# Side-chain substitutions in a minibinder against CheC

A single phenylalanine sits in a patch of methionine, leucine and isoleucine side chains, bordered by acidic residues and proline-containing loops. This is the site considered here on the CheY-P-specific phosphatase CheC from *Lentibacillus cibarius*. All structures and outcomes below come from computation, with binding judged from models of the complex and not from measurement.

Target sequence, possibly one domain of the protein: MKRNNDLSEAQIDVLREVMNVGAGNAATSMSRLIDKKVEMQIPSVNMLPFEQVMDLFGGPDAPVAGMMVTVSGEVGGQVFFILNLDDAQTFLRKMTDQPFLRLQTGRMDELTQSALEEAGNMIICAYVAALSDFTGLSIRPSIPSVTIDMAGAMLSHGLIEVSPHTDFAIIMDTEISTSDVTNGMNGHFLFLPNPGSFNEFIKSVGMTCNG

Starting binder, 64 residues: MSKESAKRFFKELEEGFEPRKEEGVSENVIKFLEKIAEYFRRNGIDSEELEKFEKLLEELKKAR

Here is the predicted structure of the unmutated complex.
Amino acid sequence: MKRNNDLSEAQIDVLREVMNVGAGNAATSMSRLIDKKVEMQIPSVNMLPFEQVMDLFGGPDAPVAGMMVTVSGEVGGQVFFILNLDDAQTFLRKMTDQPFLRLQTGRMDELTQSALEEAGNMIICAYVAALSDFTGLSIRPSIPSVTIDMAGAMLSHGLIEVSPHTDFAIIMDTEISTSDVTNGMNGHFLFLPNPGSFNEFIKSVGMTCNG
Amino acid sequence: MSKESAKRFFKELEEGFEPRKEEGVSENVIKFLEKIAEYFRRNGIDSEELEKFEKLLEELKKAR
């Protein structure tokens, strides 16, 4: 049963192009929210066995901030949007106009939580909408949860609900920039479809599964 | 990362995965959790919480 677990290079390229529409929409919404020009793009899409996902962050104790949602409908699974803590801090400082704001794992004040919830919701909703529009499948996000924690903690928490079935993640690297920062910020959008949803998702990306 | 953060982390893992003891978890989730436990063990985290989680992890493996 090997047809169900791989995206071809062609499928990855199409997915990357489609998801850049979602990134553009998220950037537009974010620009309106913070009254500063925000640009977002997705330079790469990868599919990784879930055991390898933590390597993206440098290890299970790497500090990160992010959002997790459950998706349901014709495609089910878990979705994350995760930034390393330094990039999240830079972004939140811009978003809240608090240049001395500091983030740390384990605790989150109300301003930080509200800002992460709003930014993450815009990004996740735009990406999920792009996936739904492209595939023609209904995909409905849940109420999001946001955290600042170790990468291992965040990923593990999201896995609890899908753990009997989840083997792979689709990773969409996301570059975020603002007009007053020369260095970009990097996030990762992770999609963990349920196995039954995975076959439907792969088929709808427009490639045959015979092989 | 502090030892207190690691203790909280493993306590949360145990609480979250405990209900999965009968059903088990997928093979790649097992490997993911094993990599986490090994990482912290190698980095000098030696706590009651990690030990409890490692025992739970063995139970999850047997359920599959």

In the starting model, the binder's first helix places F9 against target M150, G152 and A153, and F17 against target I160. A connecting loop runs along target residues 160–167. The second helix sets F32 among target F50, M54, L155, S156 and L159, with I36, Y39 and F40 near target P60. Each mutant is made from, and compared with, the best design so far.

## 1. K31N

K31N, in the second helix, is predicted to be tolerated. The lysine rests against target E51, and the asparagine keeps that contact while adding a hydrogen bond. A neutral amide appears to serve about as well as a positive charge here. The starting design is retained.

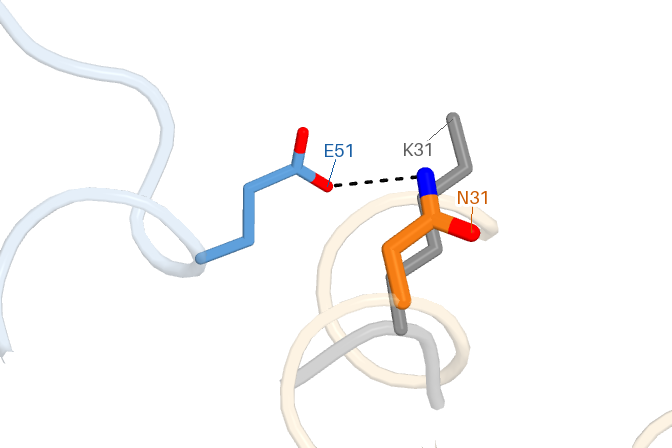
K31N beside target E51, with the old side chain in gray, the new one in orange and target residues in blue. Throughout, dashed lines are the polar contacts of just the one model drawn; the discussion ignores those that don't recur across predictions.

## 2. R20Q/K31H

The R20Q/K31H mutant ranks worse and is dropped. Binder R20, in the loop, originally hydrogen-bonds to the backbone of target I160 and E161 and leans on P164, while K31 lies against target E51. The mutant has no reliable modelled pose, so its contacts cannot be read, and neither substitution can be singled out.

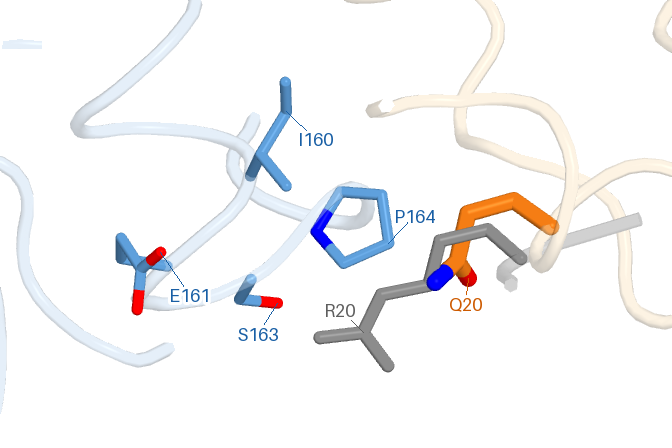
R20Q with target I160, E161, S163 and P164.

## 3. G16A/S26D

G16A/S26D leaves predicted affinity about unchanged. In the first helix, G16 only grazes target I160, and alanine grazes both H157 and I160. In the loop, aspartate gives up the hydrogen bonds of S26 to target S163, T166 and D167, touches P164, and brings its negative charge close to D167. New contacts elsewhere, from binder R8 to target T105 and binder F17 to target S156, may offset these costs, although other packing is lost. Neither substitution is kept.

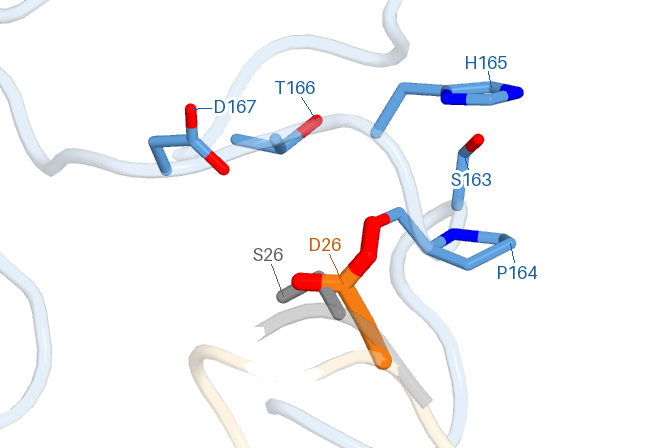
S26D with the target loop from S163 to D167.

## 4. R20G

Predicted affinity falls with R20G, and the starting design stands. Glycine removes the side chain that reaches target I160, E161 and P164, and the complex can no longer be modelled with confidence. The loop may need a substantial side chain here, and glycine could also make it too flexible.

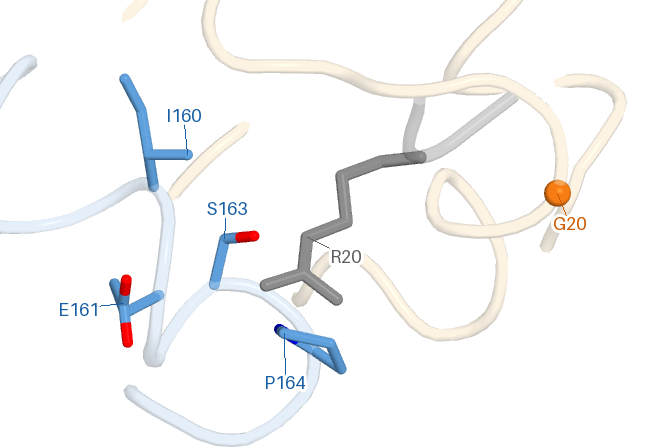
R20G, laid onto the earlier design's pose, with target I160, E161, S163 and P164.

## 5. F17T/N28V

The predicted effect of F17T/N28V is neutral. Threonine keeps only a faint trace of the contact between F17 and target I160, but binder L33 now meets that residue. Early in the second helix, valine loses the hydrogen bond from N28 to the target D167 backbone and gains contact with F50. These changes may roughly cancel, and the pair is not carried forward.

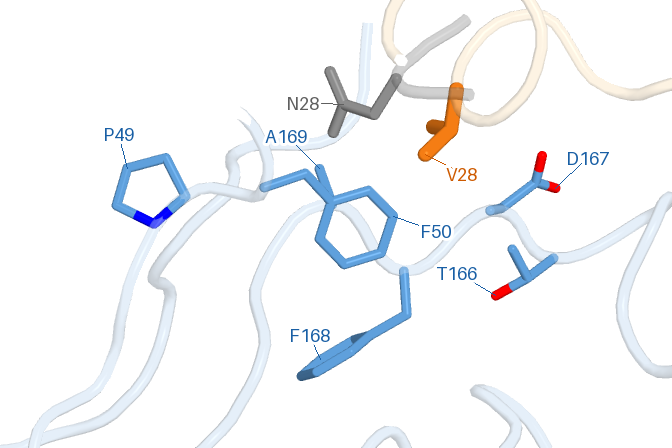
N28V with target residues including F50, T166 and D167.

## 6. L33I/Y39F

L33I/Y39F, both in the second helix, is predicted to be damaging and is discarded. Beforehand, L33 just brushes target S156, while Y39 lies against target P60 and D61 and hydrogen-bonds to D61. The mutant's placement is uncertain. Phenylalanine lacks the hydroxyl for that bond, which is a plausible cost, but β-branched isoleucine may also disturb the helix.

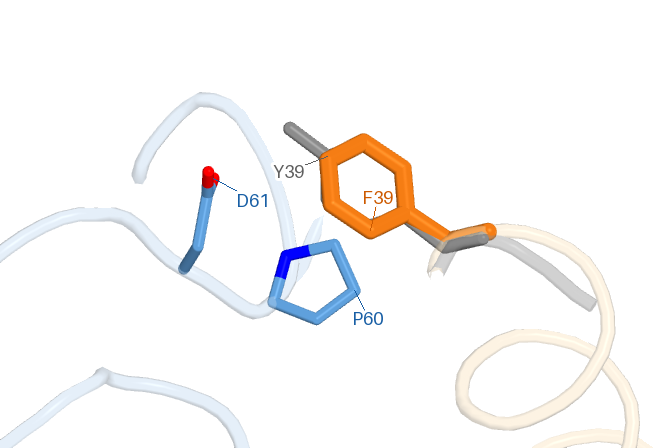
Y39F beside target P60 and D61.

## 7. R8S

With R8S, the design ranks about the same. The first-helix arginine forms a salt bridge with target D149, whereas serine makes no lasting contact. The bridge therefore seems to contribute little, as is common for ion pairs exposed to water. R8 stays.

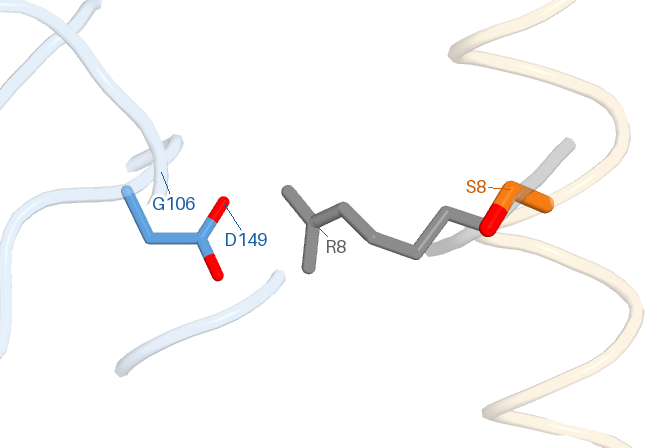
R8S with target G106 and D149.

## 8. R20F

Predicted affinity rises sharply with R20F, which becomes the best design so far. Phenylalanine gives up the arginine's hydrogen bonds to the backbone of target I160 and E161 but still lies against P164. Nearby, binder E23 gains a hydrogen bond and close contact with target H165, while binder F40 loses touch with target P60.

Aromatic rings pair well with proline rings, and phenylalanine costs less to remove from water than arginine. Taken with the glycine mutant and the glutamine-containing pair, this suggests that position 20 benefits from a large, preferably nonpolar surface against P164.

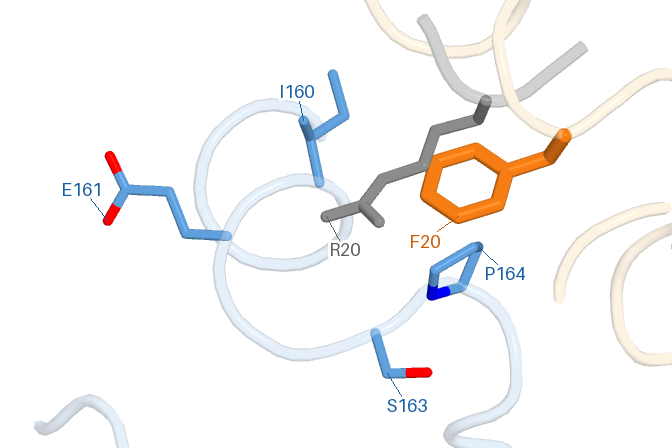
R20F with target I160, E161, S163 and P164.

## 9. Y39H

Y39H is predicted to be advantageous and is carried forward alongside R20F. Like tyrosine, histidine contacts target P60 and D61 and hydrogen-bonds to D61, so the contacts alone do not explain the gain. The smaller polar ring may simply fit better beside the aspartate. Both residues offer a hydrogen-bond donor, which the phenylalanine of mutant 6 lacks.

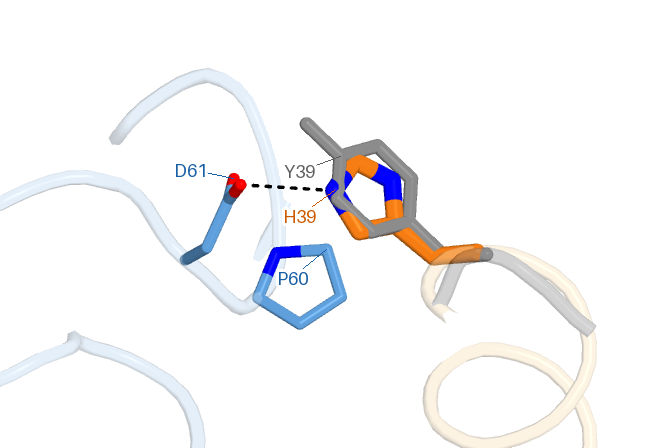
Y39H beside target P60 and D61.

## 10. S5T/F40Y

For S5T/F40Y the predicted effect is negative, and neither is kept. In the first helix, threonine turns the marginal contact of S5 with target M150 into a firm one, and binder M1 also reaches M150. In the second helix, F40 touches target D61 and M150, but tyrosine keeps only D61, and binder I36 comes away from target P60. The added hydroxyl may displace the ring, although the two substitutions are not separated.

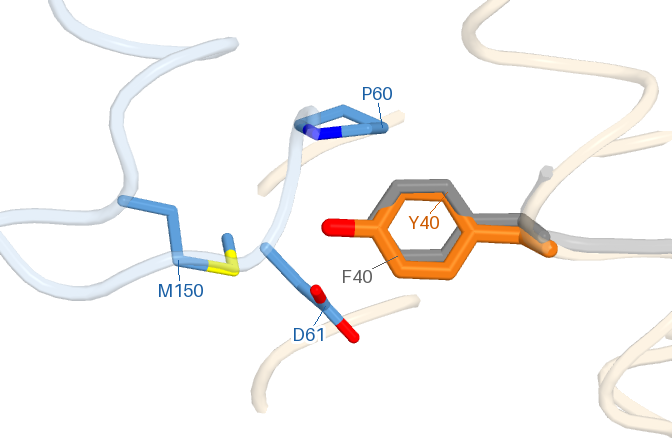
F40Y with target P60, D61 and M150.

## 11. F9L/N28S

The F9L/N28S mutant ranks better and becomes the best design so far, retaining F20 and H39. Leucine preserves the contacts of F9 with target M150 and A153 but leaves G152, which binder I36 now touches. Serine loses the hydrogen bond from the main chain of N28 to target D167. It keeps the bond to the D167 backbone and adds one to target E51, linking two parts of the site. The gain could come from this link, from the repacking around G152, or from both.

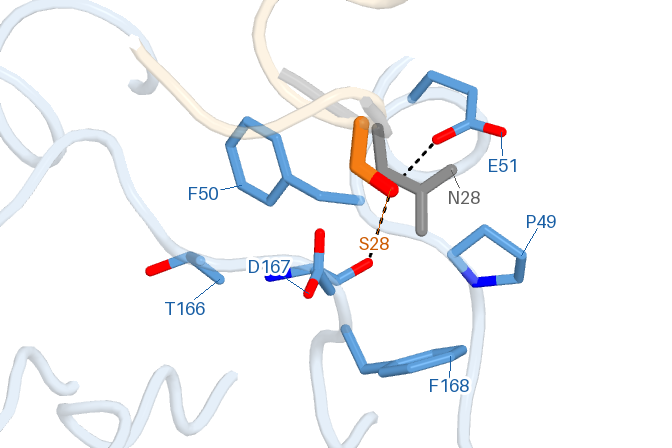
N28S with target residues including F50, E51 and D167.

## 12. S26V

S26V lowers predicted affinity and is set aside. At this stage, binder S26 shares a main-chain hydrogen bond with target P164, bonds to the T166 backbone and touches H165. Valine contacts H165 and D167 without those bonds, and new contacts from binder S28 and K35 do not compensate. Aspartate also loses the serine's bonds in mutant 3, yet is tolerated there with G16A. The cost may thus depend on the surrounding design or on placing a nonpolar side chain against this polar loop.

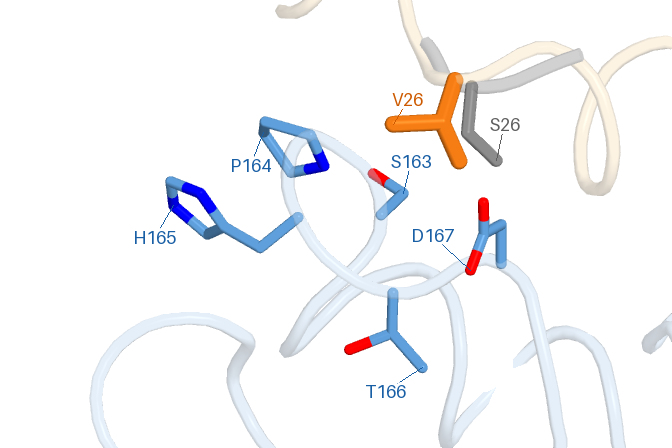
S26V with the target loop from S163 to D167.

## 13. K7A

K7A makes no appreciable difference to the ranking. Neither lysine nor alanine at this first-helix position holds a contact with the target, and both are compatible with a helix. The lysine is retained.

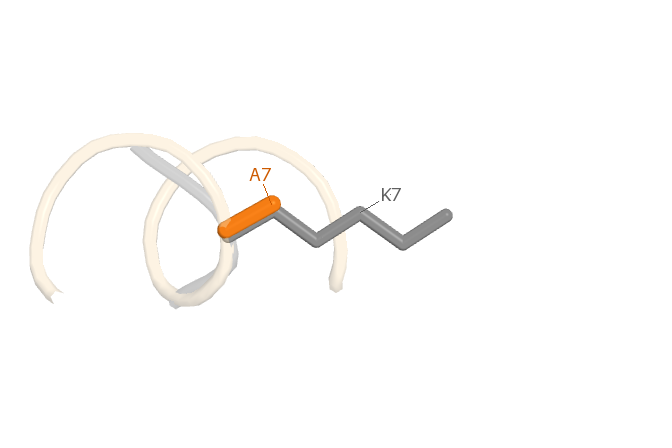
K7A, with no target residue close enough to be drawn.

## 14. G16A

On its own, G16A is predicted to be damaging and is not adopted. The added methyl group turns a glancing approach to target I160 into direct contact. In mutant 3, where the design is otherwise different, alanine only grazes I160 and the pair is tolerated. The present interface may leave less room here, though the contacts do not establish a clash.

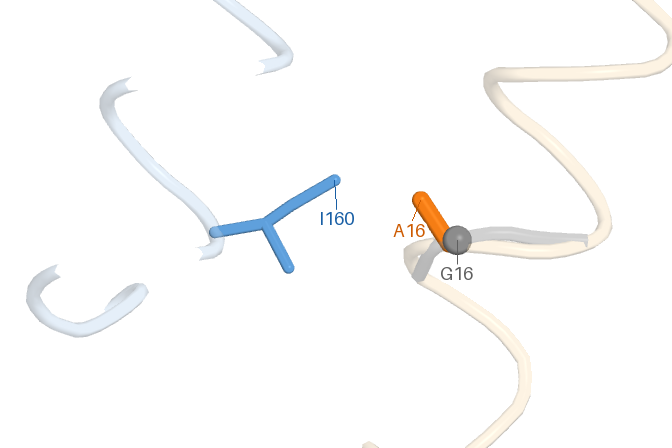
G16A beside target I160.

## 15. S5A

The S5A mutant is predicted to be tolerated, with no clear gain. Serine and alanine both make only marginal contact with target M150, so the hydroxyl appears unimportant. S5 remains in place.

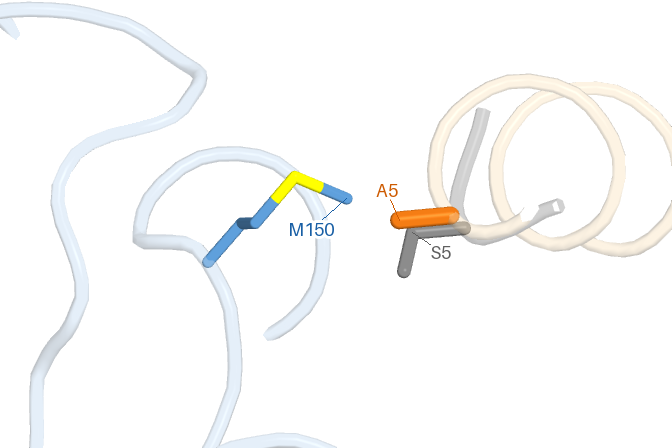
S5A beside target M150.

## 16. E15R/L33F

E15R/L33F ranks far worse and is dropped. Position 15, in the first helix, has no persistent target contact as either glutamate or arginine. L33 also has none at this stage, whereas phenylalanine reaches target L159. Binder M1 gains contact with target M150 and binder L13 with target S156, but binder L9 loses M150. The larger ring may shift the helices, although the charge reversal could also contribute.

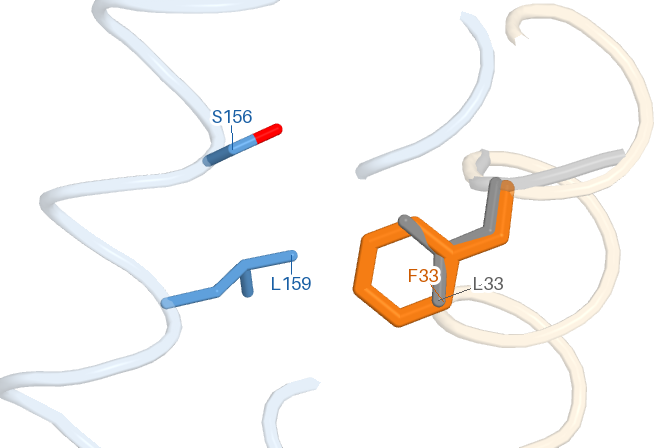
L33F with target S156 and L159.

## The best design and what the target favors

The best design overall is mutant 11, which carries F9L/R20F/N28S/Y39H. It ranks far better than the start, and its interface is predicted with confidence.

Final sequence: MSKESAKRLFKELEEGFEPFKEEGVSESVIKFLEKIAEHFRRNGIDSEELEKFEKLLEELKKAR

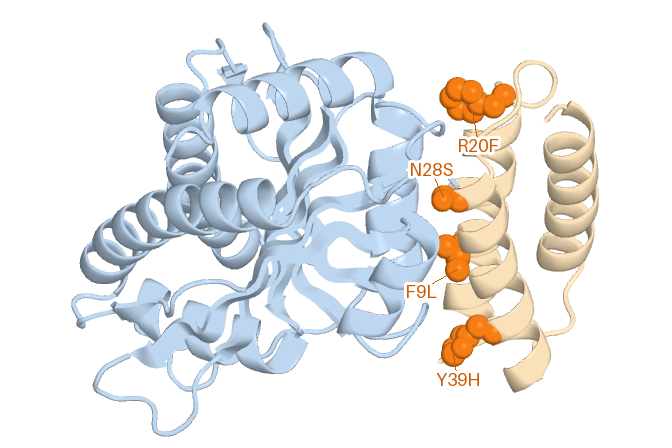
The final complex, with the target in pale blue, the binder in pale orange and the side chains that differ from the start as orange spheres.

The predictions favor a nonpolar center. Binder F32 covers target F50, M54, L155 and L159, supported by V29 and I36, while L9 and F40 cover target M150. F32, V29 and I36 are never substituted, so their importance is inferred from contacts alone. The clearest preference is for phenylalanine at binder position 20, against target P164, which binder F17, V25 and V29 also touch.

At the polar rim, the models favor compact hydrogen-bonding side chains: histidine at binder position 39 for target D61, serine at 26 for the target loop backbone and, with less certainty, serine at 28 between target E51 and D167. Binder E23 bonds to target H165, and binder K35 forms a salt bridge with target D55. Binder positions 5, 7, 8 and 31 tolerate the single substitutions tried.

The predictions argue against glycine at binder position 20, valine at 26 and, in the final design, alanine at 16. Replacing L33, or making Y39F or F40Y, also warrants caution, although these changes rank worse only as parts of pairs.